Researcher: What is the target, and where does the binder sit on it?

Modeller: It is a DUF4087 domain-containing protein from Pseudomonadota. An 86-residue minibinder lays its third and fourth helices across a patch of strands and loops. Structures and binding changes alike are computed here, not measured in a lab.

Researcher: The target sequence is MRKFLPLAILILSSYVFASELRCGWLQNPIPANQWLIDKDGTWDISLEGGYSAPGIEKLKDFPDDQFVKTNGNYGYGCSCNRVDVNKSDKKVTKIYSSKILPLSRYETDKTLPKP

The starting binder is MDFDVDEVLANARLSEERLEEIEEFLEEVEEKLELEDGDAFLFRQIEYMAKSLQSADMSPTDRANERGRLRGLLRYFNKRVEAAEQ

Co-folded model of the target and the binder:
Amino acid sequence: MRKFLPLAILILSSYVFASELRCGWLQNPIPANQWLIDKDGTWDISLEGGYSAPGIEKLKDFPDDQFVKTNGNYGYGCSCNRVDVNKSDKKVTKIYSSKILPLSRYETDKTLPKP
Amino acid sequence: MDFDVDEVLANARLSEERLEEIEEFLEEVEEKLELEDGDAFLFRQIEYMAKSLQSADMSPTDRANERGRLRGLLRYFNKRVEAAEQ
């Protein structure tokens, strides 16, 4: 007498949450509105309506010569940021660290829009 | 100034009429404010976002996010013009 055991294939979705390094234009043109523009698009960090990514305080103040001020202390610069993202929503969901880059870093980068 | 950001952005997709209203608003901002070099950057962002929102090809997520960013930038300039008129 043969016994056939049904093989139940359990697909366990093992989510390995690894941080990413995302580099580009870090724009904070007005209060509570901040996003990162990189080769893959625009990633929201904070928006009107109350969204603010955990760890946003880890974004460093830019030196004056590495930042374009458009409104008081608001404006844009270049940075590399260690982050988690939600790719469906295109939001930064966690900021671990930030490194300031020279303003010239992406001036000629064909994969990014001009600032 | 009588520029109603919520009315201009009431629909997810931006009509040609609404794009023209945004462009006219930016002209008024330029007339009423002493613009700084970084304001040219913000104007370019507003125009890019508004044109992108006319496209049928934008995903719902990208469209919603672009509308939110554009709303913030338009409200910012609206407040600056209102302050300058006092």

What holds them together?

Modeller: On binder helix 3, Phe41 rests against target Gln27, Tyr76 and Pro115, and Leu42 against target Pro29. Binder Arg44 and Gln45 hydrogen-bond to the target's Pro115 backbone and Gln27, respectively. Helix 4 reaches the target loops around Ile30, Asn71 and Asp89, and the strands carrying Trp35, Asp44 and Glu48.

Researcher: With that as the working design, what does histidine in place of Thr61, on helix 4, do?

Modeller: It is predicted to impair binding. Threonine hydrogen-bonds to the backbone of target Ser88 and touches Asp89. With histidine the binder cannot be placed reliably, perhaps because the ring is too bulky beside that loop.

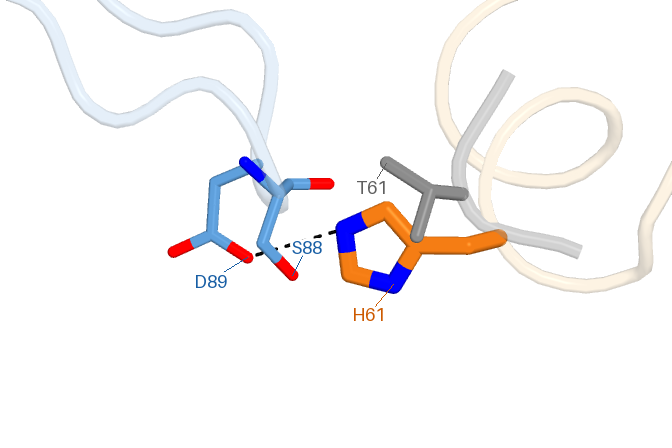
Histidine in place of Thr61 near target Ser88 and Asp89, with the old side chain gray, the new one orange and target residues blue. The close-ups each come from a single predicted structure, whose polar contacts are dashed; the text goes by what most predictions agree on, which may be fewer bonds.

Researcher: And aspartate in place of Asn65, a turn along the helix?

Modeller: Predicted affinity decreases. Asparagine hydrogen-bonds to the backbone of target Asp89, whereas the variant's placement is uncertain. Aspartate has a similar shape but is charged and cannot donate that bond, which may matter.

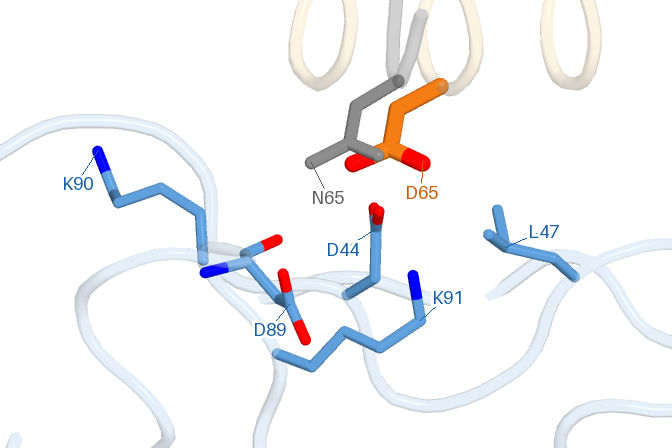
Aspartate in place of Asn65, with target Asp44, Asp89 and Lys90.

Researcher: What about tyrosine in place of Asn65?

Modeller: That variant is predicted to bind more weakly, with no dependable pose. A large ring probably cannot meet the target backbone as the compact amide does.

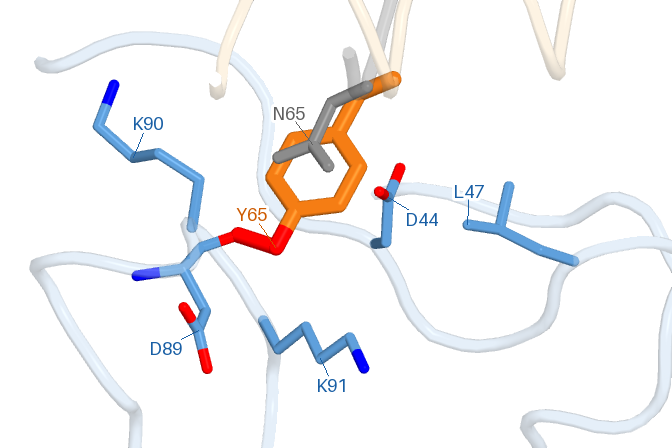
Tyrosine in place of Asn65, with target Leu47, Asp89 and Lys90.

Researcher: Further along helix 4, how does glutamate in place of Arg69 fare?

Modeller: The modelled interaction gets much weaker. Arginine lies against target Trp35 and Thr42 and forms a salt bridge with Asp44. Glutamate's contacts are unclear, but it would plausibly repel that aspartate.

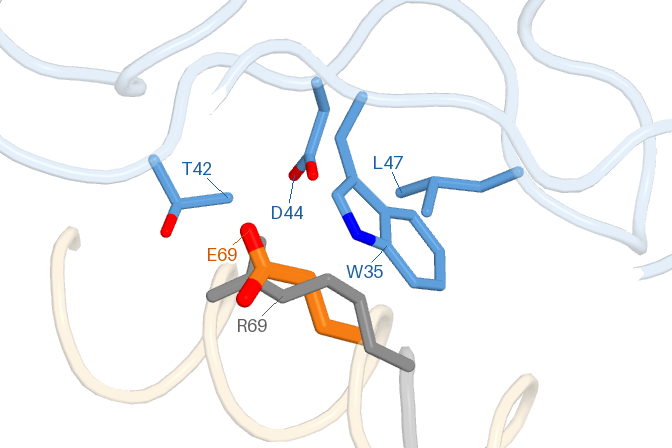
Glutamate in place of Arg69, beside target Trp35, Thr42 and Asp44.

Researcher: And alanine in place of Arg69?

Modeller: Predicted affinity decreases sharply, and the pose is again uncertain. A methyl group offers neither arginine's reach nor its charge, so losing those seems costly even without repulsion.

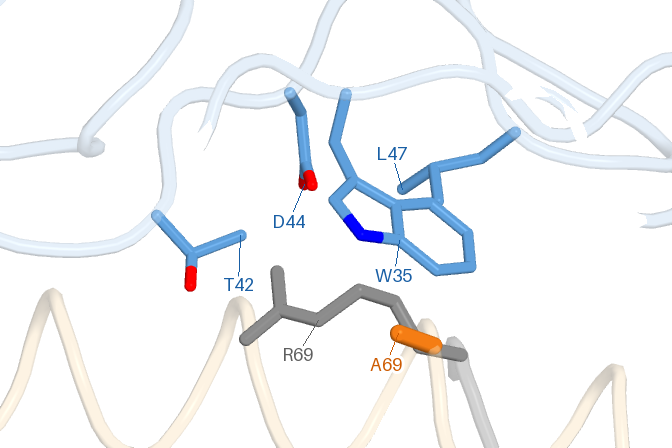
Alanine in place of Arg69, beside target Trp35, Thr42 and Asp44.

Researcher: On helix 3, what comes of leucine in place of Gln45?

Modeller: It is predicted to improve binding, and joins the working design. The hydrogen bond to target Gln27 gives way to packing against Gln27 and Pro29. Covering the nonpolar proline ring may be worth more than a bond that competes with water.

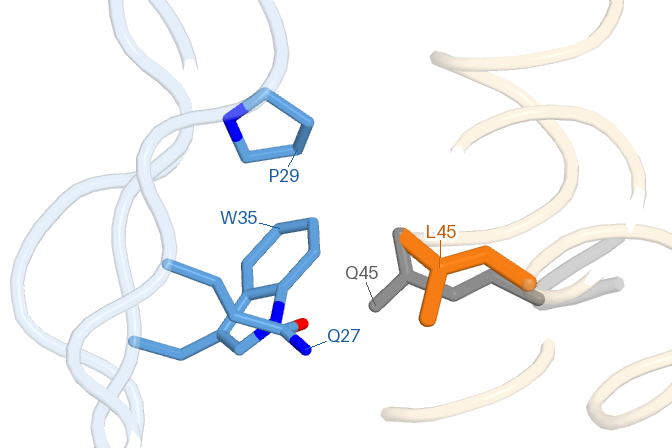
Leucine in place of Gln45, with target Gln27, Pro29 and Trp35.

Researcher: The next round puts glutamate in place of Asn65. What happens?

Modeller: The binder is predicted to bind much more weakly, and has no clear placement. Glutamate cannot donate the hydrogen bond to target Asp89, and its charge may be unwelcome near target Asp44.

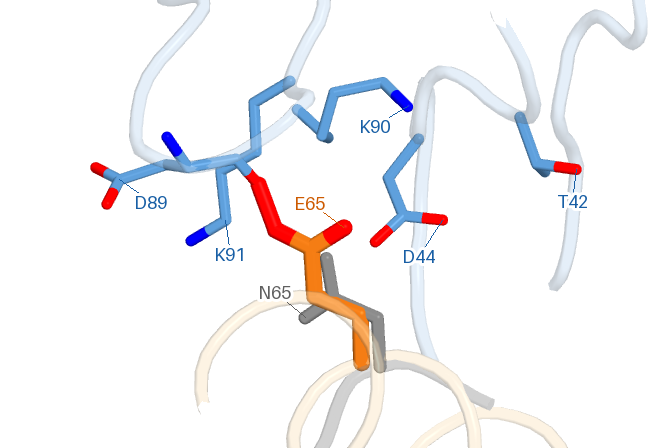
Glutamate in place of Asn65, with target Asp44, Asp89 and Lys91.

Researcher: And lysine in place of Asn65?

Modeller: The modelled interaction gets weaker. Lysine keeps the backbone bond to target Asp89 and adds packing and a salt bridge with target Asp44, while binder Tyr76 stops resting against target Asn71. These contacts do not readily explain the decline.

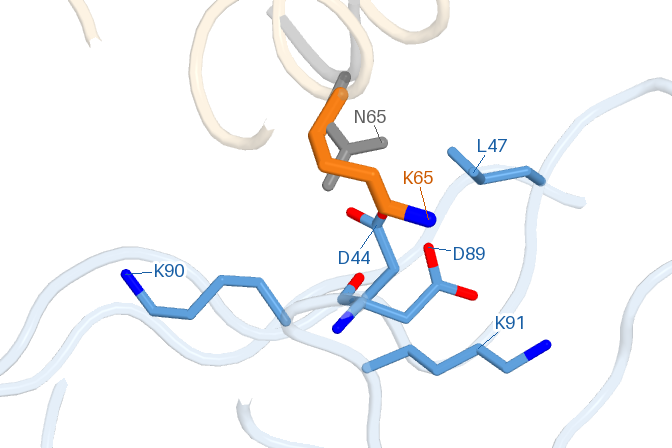
Lysine in place of Asn65, with target Asp44, Leu47 and Asp89.

Researcher: What does glycine in place of Asp62, also on helix 4, do?

Modeller: It is predicted to impair binding. In the working design, aspartate forms a salt bridge with target Lys90. The variant's pose is unreliable, but glycine cannot supply that charge and may also loosen the helix.

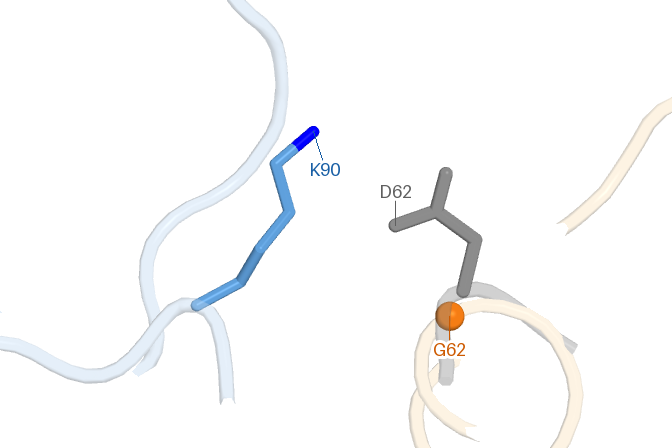
Glycine in place of Asp62, overlaid on the earlier design's pose, with target Lys90.

Researcher: How about alanine in place of Asp62?

Modeller: Predicted affinity decreases here too. Alanine makes no lasting target contact. Binder Arg69 gains packing against target Asp44, but hydrogen bonds to target Ser88 and Asn71 disappear, as does binder Leu73's contact with target Ile30. Since alanine suits helices, the missing salt bridge is the likelier cause in both rounds.

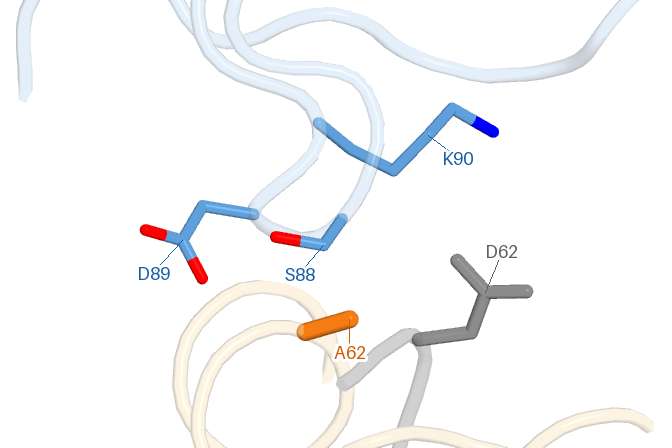
Alanine in place of Asp62, with target Ser88, Asp89 and Lys90.

Researcher: What about valine in place of Leu42 together with lysine in place of Arg69?

Modeller: The pair is predicted to impair binding severely. In the working design, Leu42 touches target Pro29 and Thr70, while the variant cannot be positioned with confidence. Valine is shorter, and lysine keeps the charge but lacks arginine's flat tip to lay against target Trp35. Either swap, or both, could be responsible.

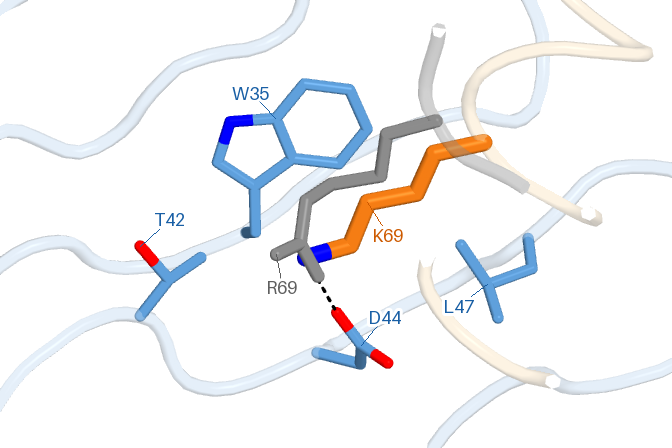
Lysine in place of Arg69, beside target Trp35, Thr42 and Asp44.

Researcher: And methionine in place of the binder's Tyr76, on helix 4?

Modeller: The modelled interaction gets far weaker. Tyrosine nestles against target Ile30 and Asn71 and hydrogen-bonds to the latter. No trustworthy pose emerges with methionine, possibly for want of the rigid ring and its hydroxyl.

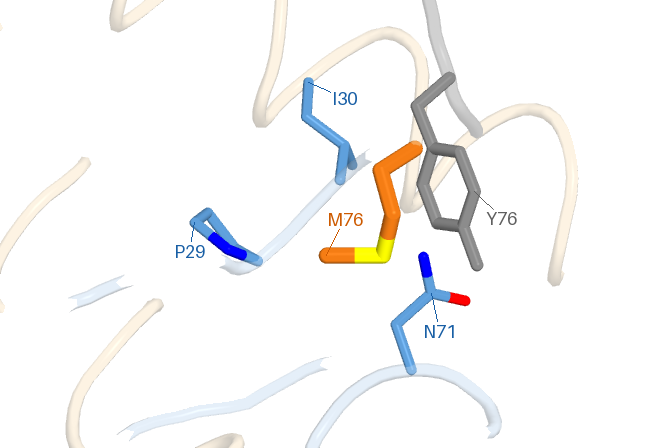
Methionine in place of binder Tyr76, with target Pro29, Ile30 and Asn71.

Researcher: How does leucine in place of that same Tyr76 fare?

Modeller: Predicted affinity decreases steeply, and the new contacts are uncertain. A greasy side chain alone appears insufficient beside target Ile30 and Asn71, though neither swap separates the ring's role from the hydroxyl's.

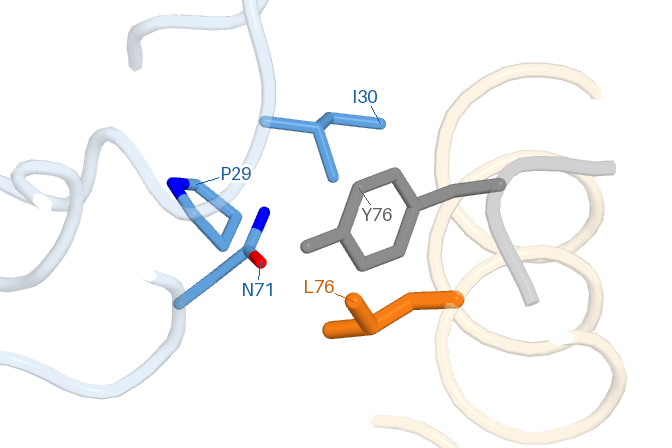
Leucine in place of binder Tyr76, with target Pro29, Ile30 and Asn71.

Researcher: What about leucine in place of Arg69?

Modeller: It is predicted to bind far more weakly, without a settled placement. Leucine could in principle cover target Trp35 but cannot pair with Asp44. The position seems to need arginine's shape and charge together.

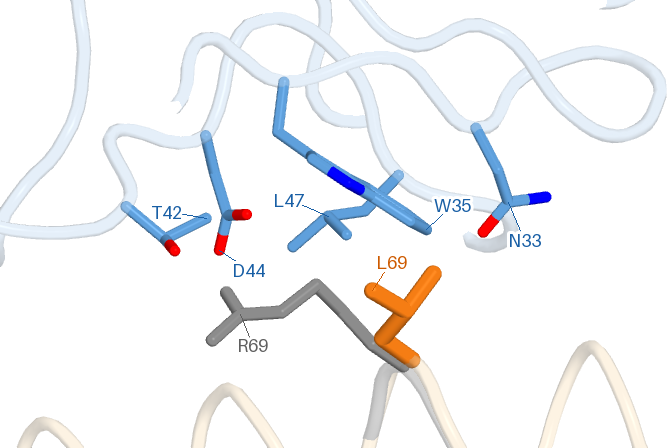
Leucine in place of Arg69, overlaid on the earlier design's pose, with target Trp35, Thr42 and Asp44.

Researcher: On helix 3, what does tyrosine in place of Phe41 do?

Modeller: The modelled interaction gets much stronger, and the swap enters the working design. The ring still lies against target Thr70, Tyr76 and Pro115, while its contact with Gln27 becomes a hydrogen bond. Binder Gly38 gains a backbone-to-backbone bond with target Thr70, and binder Leu42 and Thr61 reach target Ile30 and Lys90, respectively. The hydroxyl probably satisfies a polar partner while preserving the ring's fit.

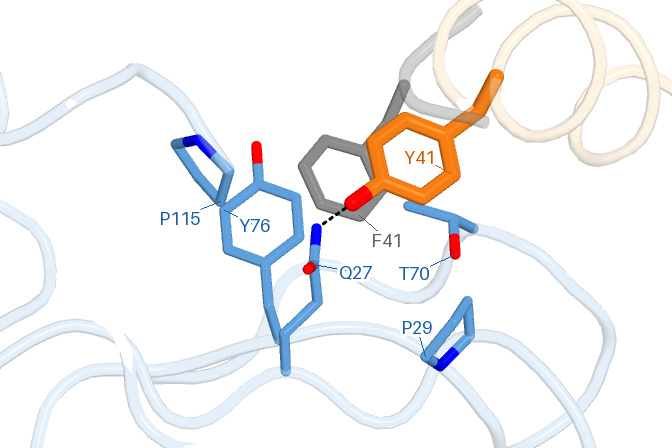
Tyrosine in place of Phe41, with target Gln27, Thr70, Tyr76 and Pro115.

Researcher: And proline in place of Ala40, in the loop before helix 3, with alanine in place of Leu53, within that helix?

Modeller: This version is predicted to bind more tightly, so both swaps stay. Neither position holds a consistent target contact before or after. Binder Tyr41 gains a hydrogen bond to the backbone of target Pro115, and binder Tyr76 meets target Pro31, while the contacts just gained by binder Gly38 and Thr61 go. Proline might stiffen the loop, but the effect looks indirect and neither swap can be credited alone.

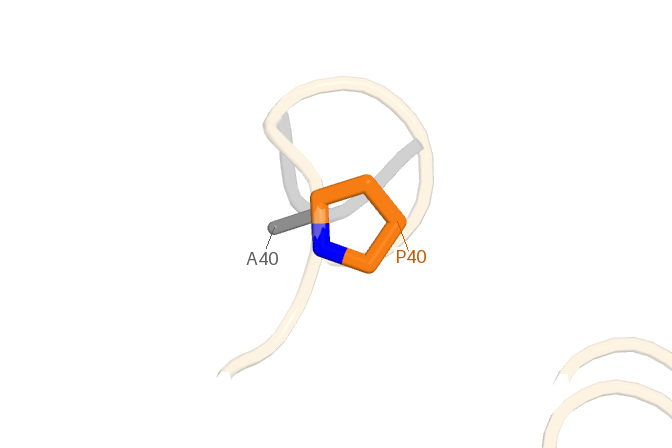
Proline in place of Ala40, with no target residue near enough to draw.

Researcher: On helix 4, what comes of isoleucine in place of Leu73?

Modeller: Predicted affinity decreases, so leucine stays. Isoleucine keeps the contacts with target Pro29 and Ile30 and adds Trp35, and binder Arg69 gains packing against target Asp44. However, binder Leu42 loses touch with target Pro29, and binder Thr61 with target Asp89. Branching nearer the backbone may shift the fit.

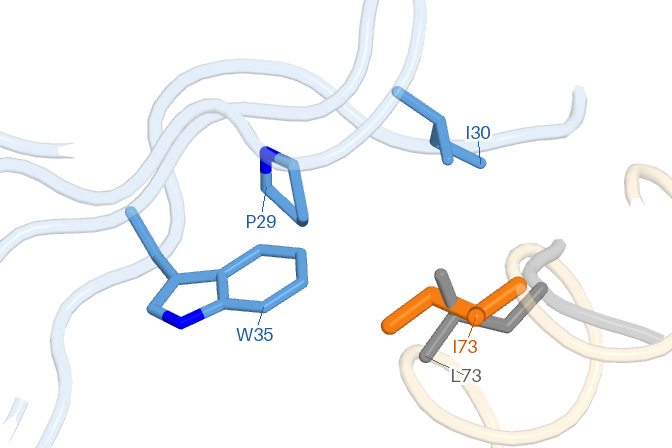
Isoleucine in place of Leu73, with target Pro29, Ile30 and Trp35.

Researcher: Which design comes out best overall?

Modeller: The one carrying Pro40, Tyr41, Leu45 and Ala53. It is predicted to bind much more tightly than the start, with a confidently modelled interface. Its sequence is MDFDVDEVLANARLSEERLEEIEEFLEEVEEKLELEDGDPYLFRLIEYMAKSAQSADMSPTDRANERGRLRGLLRYFNKRVEAAEQ

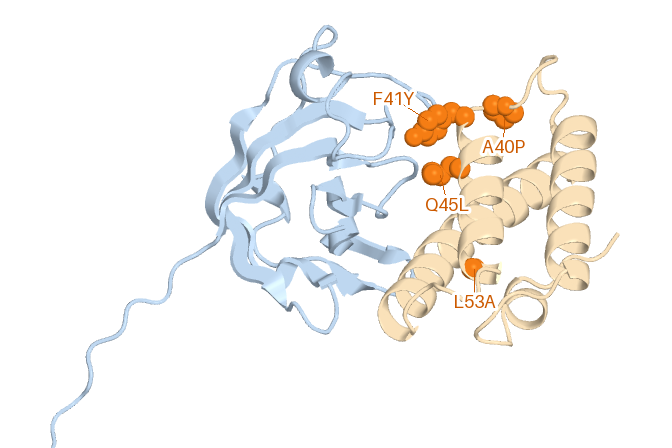
The final complex, with the target pale blue, the binder pale orange and side chains that differ from the start as orange spheres.

Researcher: So what does this target want from a binder?

Modeller: On binder helix 3, the predictions favor tyrosine at 41, for ring packing and hydrogen bonds to target Gln27 and Pro115, and leucine at 45 over target Pro29. Binder Leu42 also covers that proline, but is never varied alone, and Pro40 and Ala53 are supported only as a pair.

On helix 4, they favor small polar Thr61 and Asn65 for the target's loop backbone, acidic Asp62 for target Lys90, and leucine over isoleucine at 73. They especially favor Arg69, spanning target Trp35 and Asp44, and binder Tyr76, against target Ile30 and Asn71.

They argue against replacing that arginine, trading that tyrosine for a simple nonpolar side chain, removing the charge at 62, or putting charge or bulk at 65. Extra contacts at one position can come with losses elsewhere and lower predicted affinity.